# Side-chain replacements in an antibody Fv directed at an Opitutae RES domain-containing protein

The binder covers a helical stretch of a RES domain-containing protein from Opitutae, together with neighbouring glutamate-rich loops and the C-terminal tail. VL spans most of this surface, partly through its framework, while VH sits at the end of the helix.

Target sequence: MNFRLDYNRSAFAIFEVTFFGGLTPTWREESGFPAIYATEQEAQIEIAEMLILQLGQFIAGEREFDDAQSISDFILPVKVWSDGSIETERGRRFGAEPW

Starting Fv: VH: DVQLQESGPSLVKPSQTLSLTCSVTGDSITRGQWSWIRKFPGNRLEYMGYVIYDGRIYYNPSLKSRISITRDTSKNQYYLDLNSVTTEDTATYYCANLAKGYWGQGTLVTVSA VL: DIVLTQSPATLSVTPGNSVSLSCRASQSVYYSLHWYQQKSHESPRLLIKYTKERASGIPSRFRGRGRGTRFRLSINSVETEDFGMYFCQQAFLLPYTFGGGTKLEIK

Here is the predicted structure of the unmutated complex.
Amino acid sequence: MNFRLDYNRSAFAIFEVTFFGGLTPTWREESGFPAIYATEQEAQIEIAEMLILQLGQFIAGEREFDDAQSISDFILPVKVWSDGSIETERGRRFGAEPW
Amino acid sequence: DVQLQESGPSLVKPSQTLSLTCSVTGDSITRGQWSWIRKFPGNRLEYMGYVIYDGRIYYNPSLKSRISITRDTSKNQYYLDLNSVTTEDTATYYCANLAKGYWGQGTLVTVSA
Amino acid sequence: DIVLTQSPATLSVTPGNSVSLSCRASQSVYYSLHWYQQKSHESPRLLIKYTKERASGIPSRFRGRGRGTRFRLSINSVETEDFGMYFCQQAFLLPYTFGGGTKLEIK
């Protein structure tokens, strides 16, 4: 019986494009698994908070204006497997980042 | 190449004012945020305050009205004054730009009679 | 003030092995959590800013993760130069505060 590995749910995750054009989750939990969001709006709020923090860094003198004013990260729908890994609609799967 | 260098006396008597200078080379104190941090014996770090690019300041409430941070942009220096010191103010004092990871070498200030 | 609790206080490791250091905040600091290394007789060195962003010149064996109140710094394949003190620092609310540190020492 492997219902734990086959059990999944729909969610959202935030991604960035790596230097070589690959895909990687923007945030990971303490466990090493990608951060997930139950709704698209929750993920959008996270991106908004990231932008607010960057703009605050500029105002506090910690970051340059051009760098602070935009976020390139984006949201994708994902399936969440029982082991905590996530899978994009195109079949890319992301598990825990090892040591 | 950015360098921060603390300078000032290494020994201060109780009730006097501790005064330190941070000299910055390779970057301008009119950009960013410039901080003072101290490290007590036993590895406890305390954030003391900052001055930012337009001269606005912040002081840690734990230091109440004892702390003053000022700057001289023509010398590219910023300063710490800590009034009415006690032996509890004995620490290594650092100037730093925390966001960029610039730290001075640190200067040990001992408060004793 | 936001209290940062680091654990363990001391971590003994043989070079080549991997380790994980923990930092827990008394309230959410969102992603505004930084990691520093301090070796004996040196100034603190910024390793990771904003949870996961490596500072300039920091090797990729250093990785940060977490969010909210629970954060970790991982060091893959510890090198002899990595031994020393590690501090977390929150930059979410003033005054900024530091953890009590984790000493990484040779086993």

All structures and changes in binding described here come from computation, not from experiment. Residues are numbered sequentially along each chain; binder residues are marked VH or VL. Each variant is built on and compared with the incumbent, the best design so far.

## VH arginine 56 to tryptophan

Tryptophan at this CDR-H2 position is predicted to be severely damaging. VH Arg56 only grazes target Ile59, yet the variant cannot be placed reliably on the target. So faint a contact does not explain the loss, and the starting design remains the incumbent.

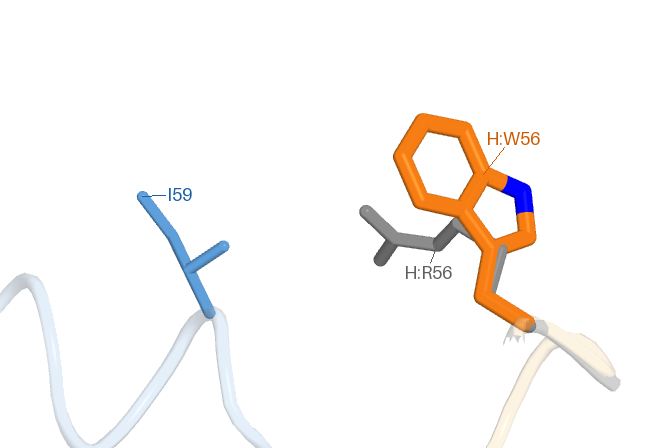
VH arginine 56 to tryptophan near target Ile59, laid onto the earlier pose, with the old side chain gray, the new one orange and target residues blue. In every panel, a dashed line is a polar contact in that particular model; only those that persist from model to model count as bonds in the text.

## VL tyrosine 30 to phenylalanine and tyrosine 96 to histidine

The pair gives a predicted gain and is carried forward. In CDR-L1, VL Tyr30 rests against target Glu49, whereas phenylalanine also reaches Glu46, Met50 and Leu53. Shedding the hydroxyl may suit this partly hydrophobic patch. In CDR-L3, either residue at VL 96 merely brushes target Glu62. Neither replacement can be credited separately.

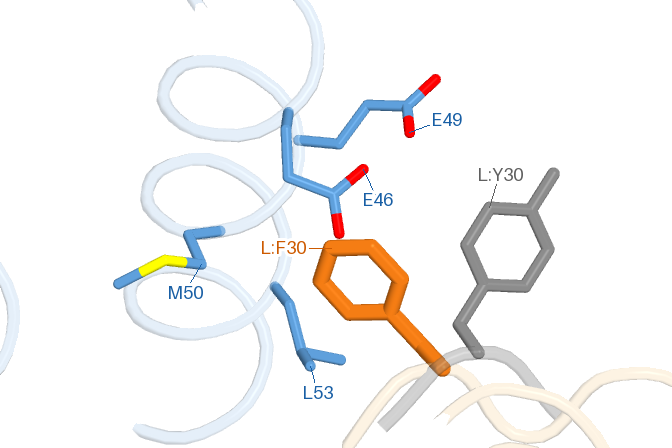
VL tyrosine 30 to phenylalanine beside target Glu46, Glu49, Met50 and Leu53.

## VH lysine 100 to arginine

This CDR-H3 replacement is predicted to be harmful and is dropped. VH Lys100 has marginal contact with target Glu64, while arginine forms a salt bridge to it. That apparently favourable pairing leaves the loss unexplained.

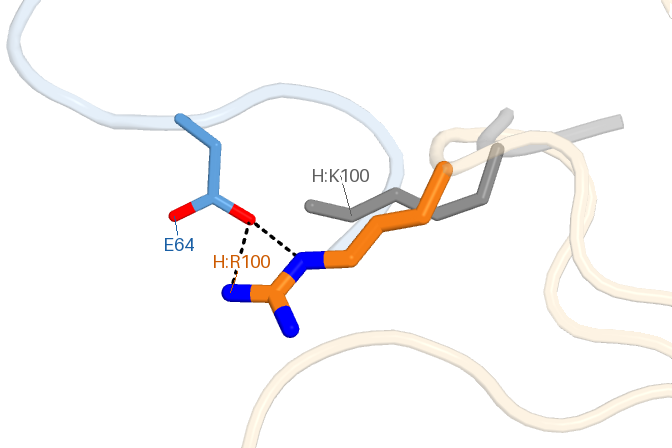
VH lysine 100 to arginine next to target Glu64.

## VH tyrosine 53 to threonine and VL tyrosine 31 to leucine

A large predicted loss rules out this combination. VH Tyr53, in CDR-H2, hydrogen-bonds to the backbone of target Ile59 and lies against Gly61. VL Tyr31, in CDR-L1, contacts target Trp27 and hydrogen-bonds to Glu46. The variant has no dependable binding mode, perhaps because the smaller side chains cannot reproduce those interactions.

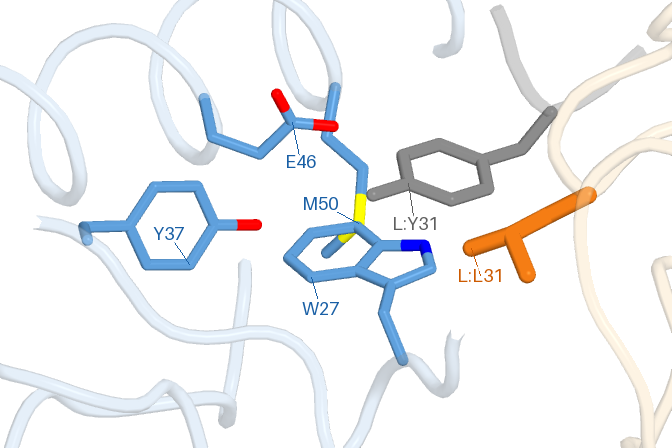
VL tyrosine 31 to leucine among target Trp27, Tyr37, Glu46 and Met50.

## VH isoleucine 52 to leucine

Leucine here is predicted to be advantageous, and the variant becomes the incumbent. VH Ile52, in CDR-H2, skims target Ile59 and Ala60; leucine settles against Ala60. Moving the branch away from the backbone may improve the fit at the helix end. The gain comes although VL Phe30 loses touch with target Glu46 and Met50.

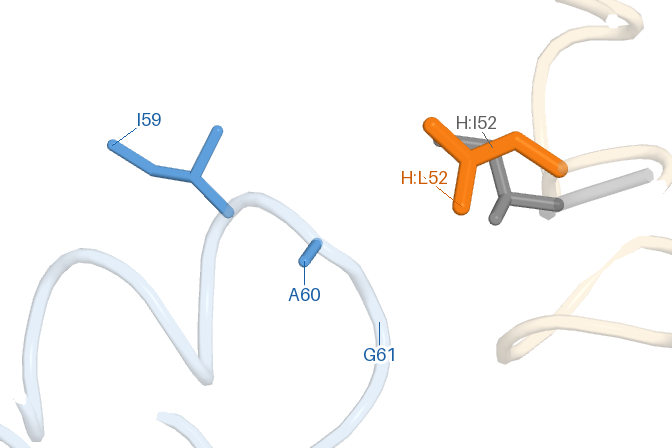
VH isoleucine 52 to leucine beside target Ile59, Ala60 and Gly61.

## VL tyrosine 31 to phenylalanine and tyrosine 50 to arginine

Together these are predicted to be very harmful, so both tyrosines stay. In the incumbent, VL Tyr31 lies against target Trp27 and Met50, and VL Tyr50, in CDR-L2, against target Gln57 and Arg63. No trustworthy complex emerges. Arginine could be repelled by target Arg63, but its effect cannot be separated from removal of the VL Tyr31 hydroxyl.

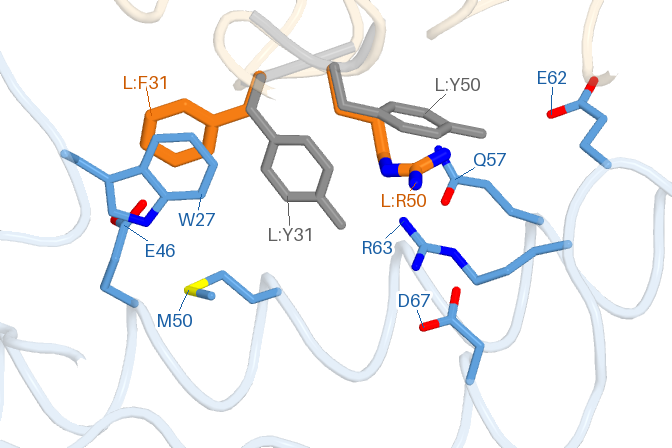
VL tyrosine 31 to phenylalanine and tyrosine 50 to arginine, with target Trp27, Met50, Gln57 and Arg63.

## VH leucine 52 to aspartate and VL tyrosine 50 to leucine

The predicted loss is large, and the pair is discarded. Aspartate puts a charge where VH Leu52 meets the nonpolar target Ala60, while leucine removes the VL ring that adjoins target Gln57 and Arg63. Either might explain why the variant's position on the target is uncertain.

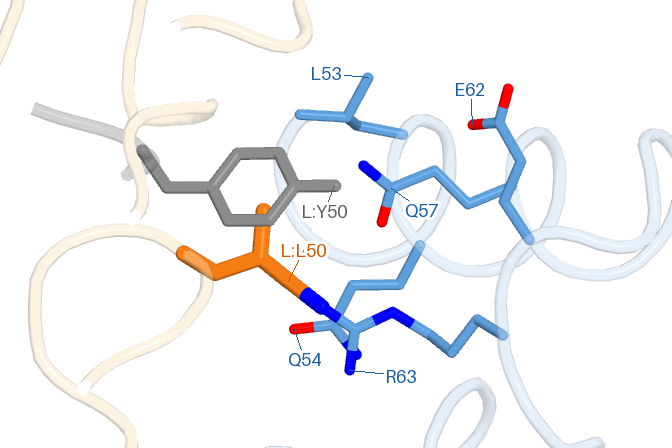
VL tyrosine 50 to leucine near target Leu53, Gln54, Gln57 and Arg63.

## VL lysine 52 to isoleucine

On its own, this CDR-L2 replacement is predicted to be highly damaging. VL Lys52 forms a salt bridge with target Glu16, hydrogen-bonds to the Thr26 backbone and leans on Trp27. Isoleucine keeps only the Trp27 contact, suggesting that the charged amino group matters and hydrophobic contact alone is insufficient. Lysine is retained.

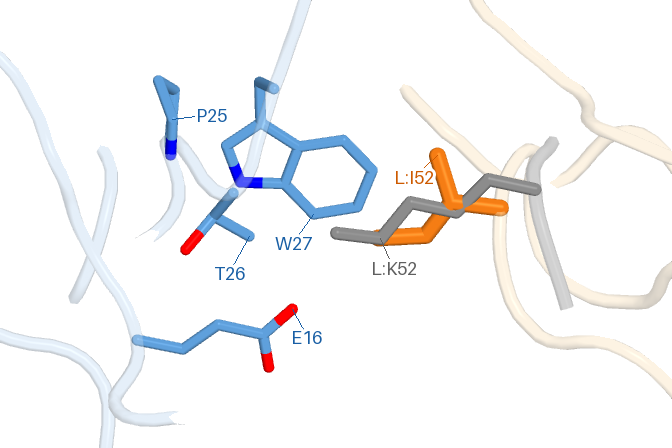
VL lysine 52 to isoleucine with target Glu16, Pro25, Thr26 and Trp27.

## VL arginine 54 to leucine and leucine 94 to asparagine

These replacements are predicted to be helpful and enter the incumbent. Neither position, in CDR-L2 and CDR-L3 respectively, touches the target consistently before or after. Elsewhere, VL Ser22 gains a hydrogen bond to target Glu30, and VL Arg63 and Arg65 engage target Glu97, the latter through a salt bridge. The benefit is presumably indirect and cannot be assigned to either replacement.

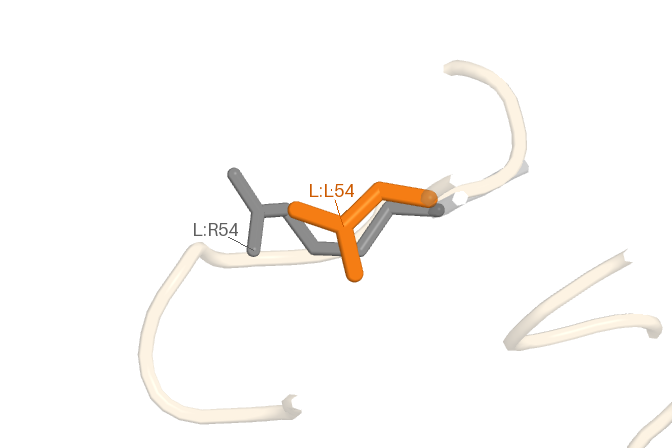
VL arginine 54 to leucine, with no target residue near enough to draw.

## VL valine 29 to isoleucine and histidine 96 to tyrosine

The result is a predicted loss, and the incumbent stands. VL 29, in CDR-L1, makes no lasting target contact with either side chain. Restoring VL Tyr96 turns a glancing contact with target Glu62 into a hydrogen bond. However, the framework links from VL Ser22 to target Glu30 and from VL Arg65 to the target Glu97 side chain disappear, which may outweigh it.

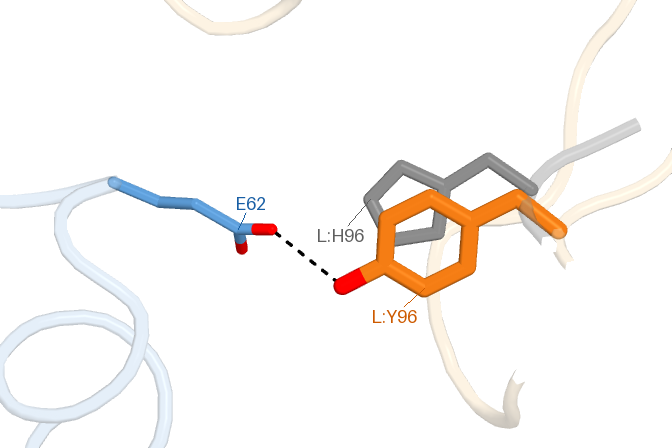
VL histidine 96 to tyrosine beside target Glu62.

## VL tyrosine 31 to arginine and tyrosine 50 to isoleucine

This variant is predicted to be strongly damaging and is set aside. VL Tyr31 now contacts target Trp27, Met50 and Leu53 and hydrogen-bonds to the Met50 backbone. Arginine gains a salt bridge to target Glu46 but gives up Leu53 and that hydrogen bond. Isoleucine at VL 50 keeps target Gln57 and trades Arg63 for Met50 and Leu53. The new contacts apparently fail to compensate.

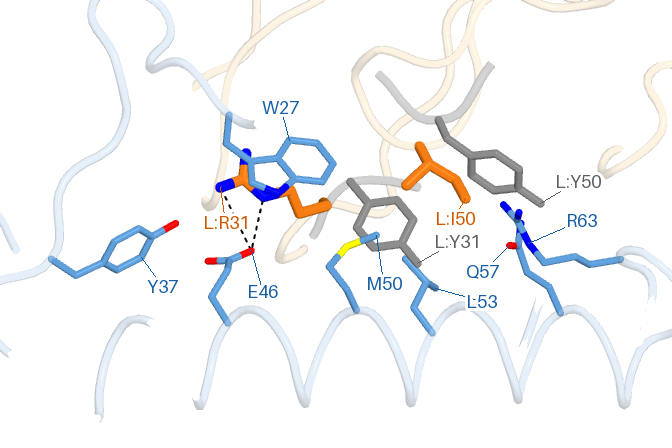
VL tyrosine 31 to arginine and tyrosine 50 to isoleucine, with target Trp27, Glu46, Met50, Leu53, Gln57 and Arg63.

## VH glycine 32 to threonine and VL lysine 52 to tyrosine

A heavy predicted loss excludes this pair. In CDR-H1, VH Gly32 grazes target Gly61, and threonine adds only a faint touch on Glu64. Tyrosine at VL 52, like isoleucine, retains target Trp27 but forfeits the bonds to Glu16 and Thr26. The Fv also shifts, bringing VH Asp27 near the like-charged target Glu64. Losing the lysine is a plausible cause, though threonine may contribute.

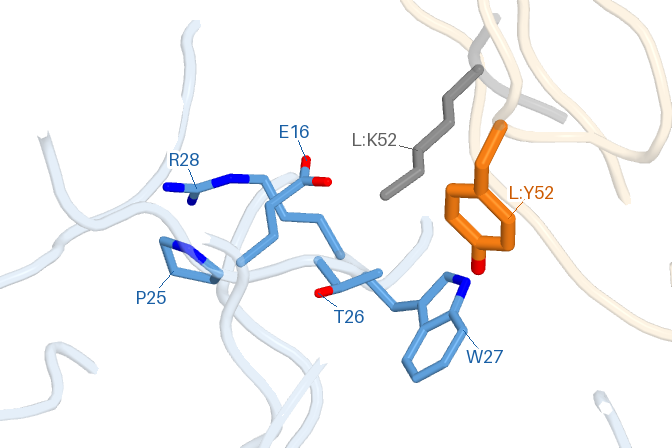
VL lysine 52 to tyrosine near target Glu16, Thr26, Trp27 and Arg28.

## VL tyrosine 31 to arginine

Even alone, this replacement is predicted to be very harmful. Arginine keeps target Trp27 and again forms a salt bridge with Glu46, but abandons Met50 and Leu53. VL Lys52 also loses its hydrogen bond to target Thr26. The site appears to prefer a ring spanning the hydrophobic residues over an added charge pair, so tyrosine stays.

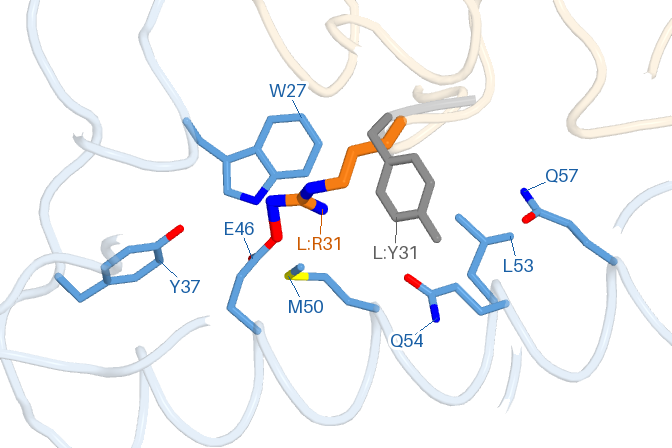
VL tyrosine 31 to arginine among target Trp27, Glu46, Met50 and Leu53.

## VL tyrosine 50 to leucine and phenylalanine 92 to tryptophan

The combination is predicted to be severely damaging and is not kept. Leucine at VL 50 contacts target Leu53, Gln54 and Gln57 but no longer Arg63. In CDR-L3, both rings at VL 92 rest on target Leu53. The contacts point more toward the missing tyrosine, although tryptophan's bulk could also matter.

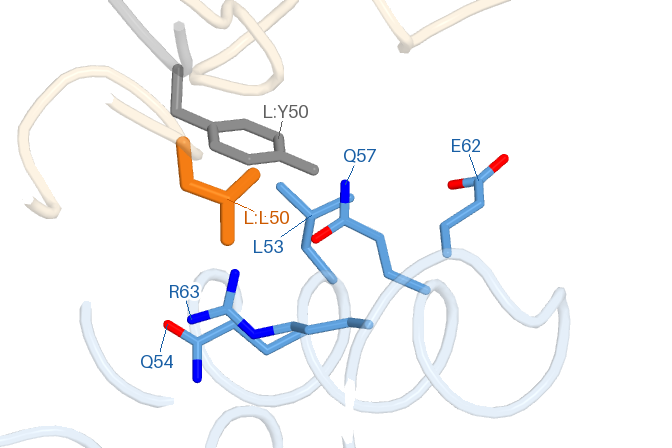
VL tyrosine 50 to leucine with target Leu53, Gln54, Gln57 and Arg63.

## VH leucine 52 to phenylalanine and VL tyrosine 31 to valine

These bring a large predicted loss, leaving the incumbent unchanged. VH Leu52 now only skims target residues 59 to 61, where phenylalanine may fit poorly. Valine is probably too short to span target Trp27, Met50 and Leu53 as VL Tyr31 does. Without a credible model of the complex, both explanations remain tentative.

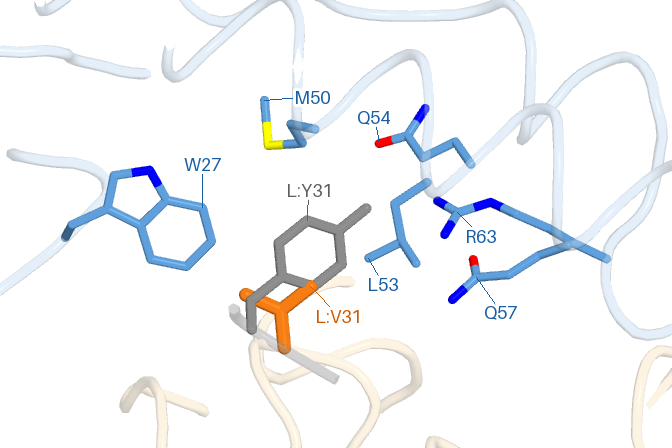
VL tyrosine 31 to valine near target Trp27, Met50 and Leu53.

## VL tyrosine 50 to glutamine

Glutamine alone is predicted to be highly damaging and is rejected. It hydrogen-bonds to target Gln57 but lacks the tyrosine's packing against Gln57 and Arg63. Farther away, VL Arg63 loses packing against target Glu97 and Trp99. A broad aromatic face seems more valuable here than the new polar bond.

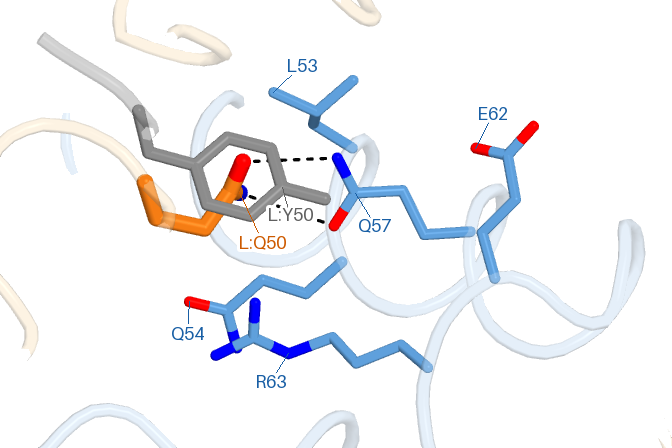
VL tyrosine 50 to glutamine beside target Gln57, Glu62 and Arg63.

## VH leucine 52 to phenylalanine and VL tyrosine 50 to methionine

The predicted loss is again large, and neither replacement is adopted. Phenylalanine adds bulk beside target Ala60, while flexible methionine lacks the flat face that VL Tyr50 presents to target Gln57 and Arg63. The variant cannot be positioned with confidence, and the individual contributions are unresolved.

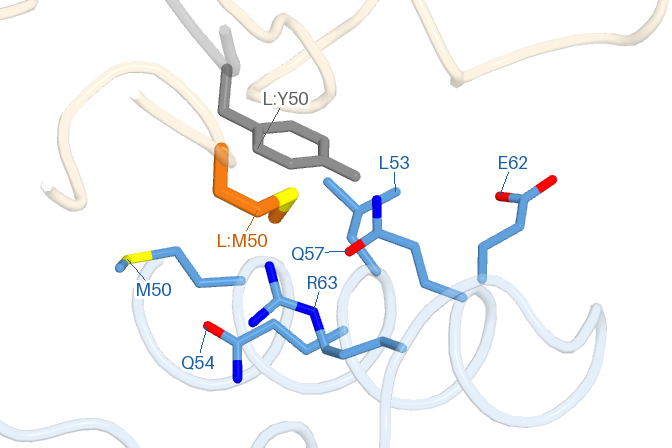
VL tyrosine 50 to methionine near target Leu53, Gln57 and Arg63.

## The resulting design and the target's preferences

The best design carries VH isoleucine 52 to leucine and, in VL, tyrosine 30 to phenylalanine, arginine 54 to leucine, leucine 94 to asparagine and tyrosine 96 to histidine. Its interface is modelled with confidence, and it is predicted to bind far better than the starting Fv.

Final Fv: VH: DVQLQESGPSLVKPSQTLSLTCSVTGDSITRGQWSWIRKFPGNRLEYMGYVLYDGRIYYNPSLKSRISITRDTSKNQYYLDLNSVTTEDTATYYCANLAKGYWGQGTLVTVSA VL: DIVLTQSPATLSVTPGNSVSLSCRASQSVFYSLHWYQQKSHESPRLLIKYTKELASGIPSRFRGRGRGTRFRLSINSVETEDFGMYFCQQAFLNPHTFGGGTKLEIK

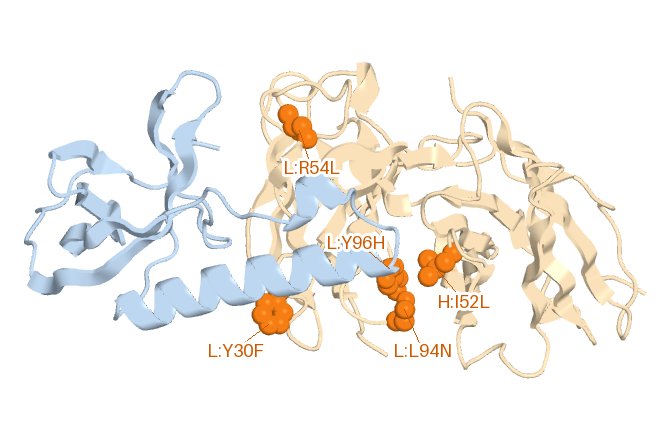
The whole final complex, with the target pale blue, the binder pale orange and side chains that differ from the start as orange spheres.

The predictions favor aromatic side chains along the target helix: VL Tyr31 across target Trp27, Met50 and Leu53, VL Tyr50 against target Gln57 and Arg63, and VL Phe30 and Phe92 beside target Leu53. They also favor VL Lys52, whose amino group can reach target Glu16 and the Thr26 backbone. At the helix end, leucine is preferred to isoleucine at VH 52, while VH Gln33 and Tyr53 hydrogen-bond to the target backbone. VL framework arginines 63, 65, 67 and 72 complement target Glu29, Glu30 and Glu97, although their individual importance is untested.

The predictions argue against replacing VL Tyr31, Tyr50 or Lys52, and against tryptophan at VH 56 or arginine at VH 100. They give no support to adding a salt bridge or hydrogen bond at the expense of broad aromatic packing.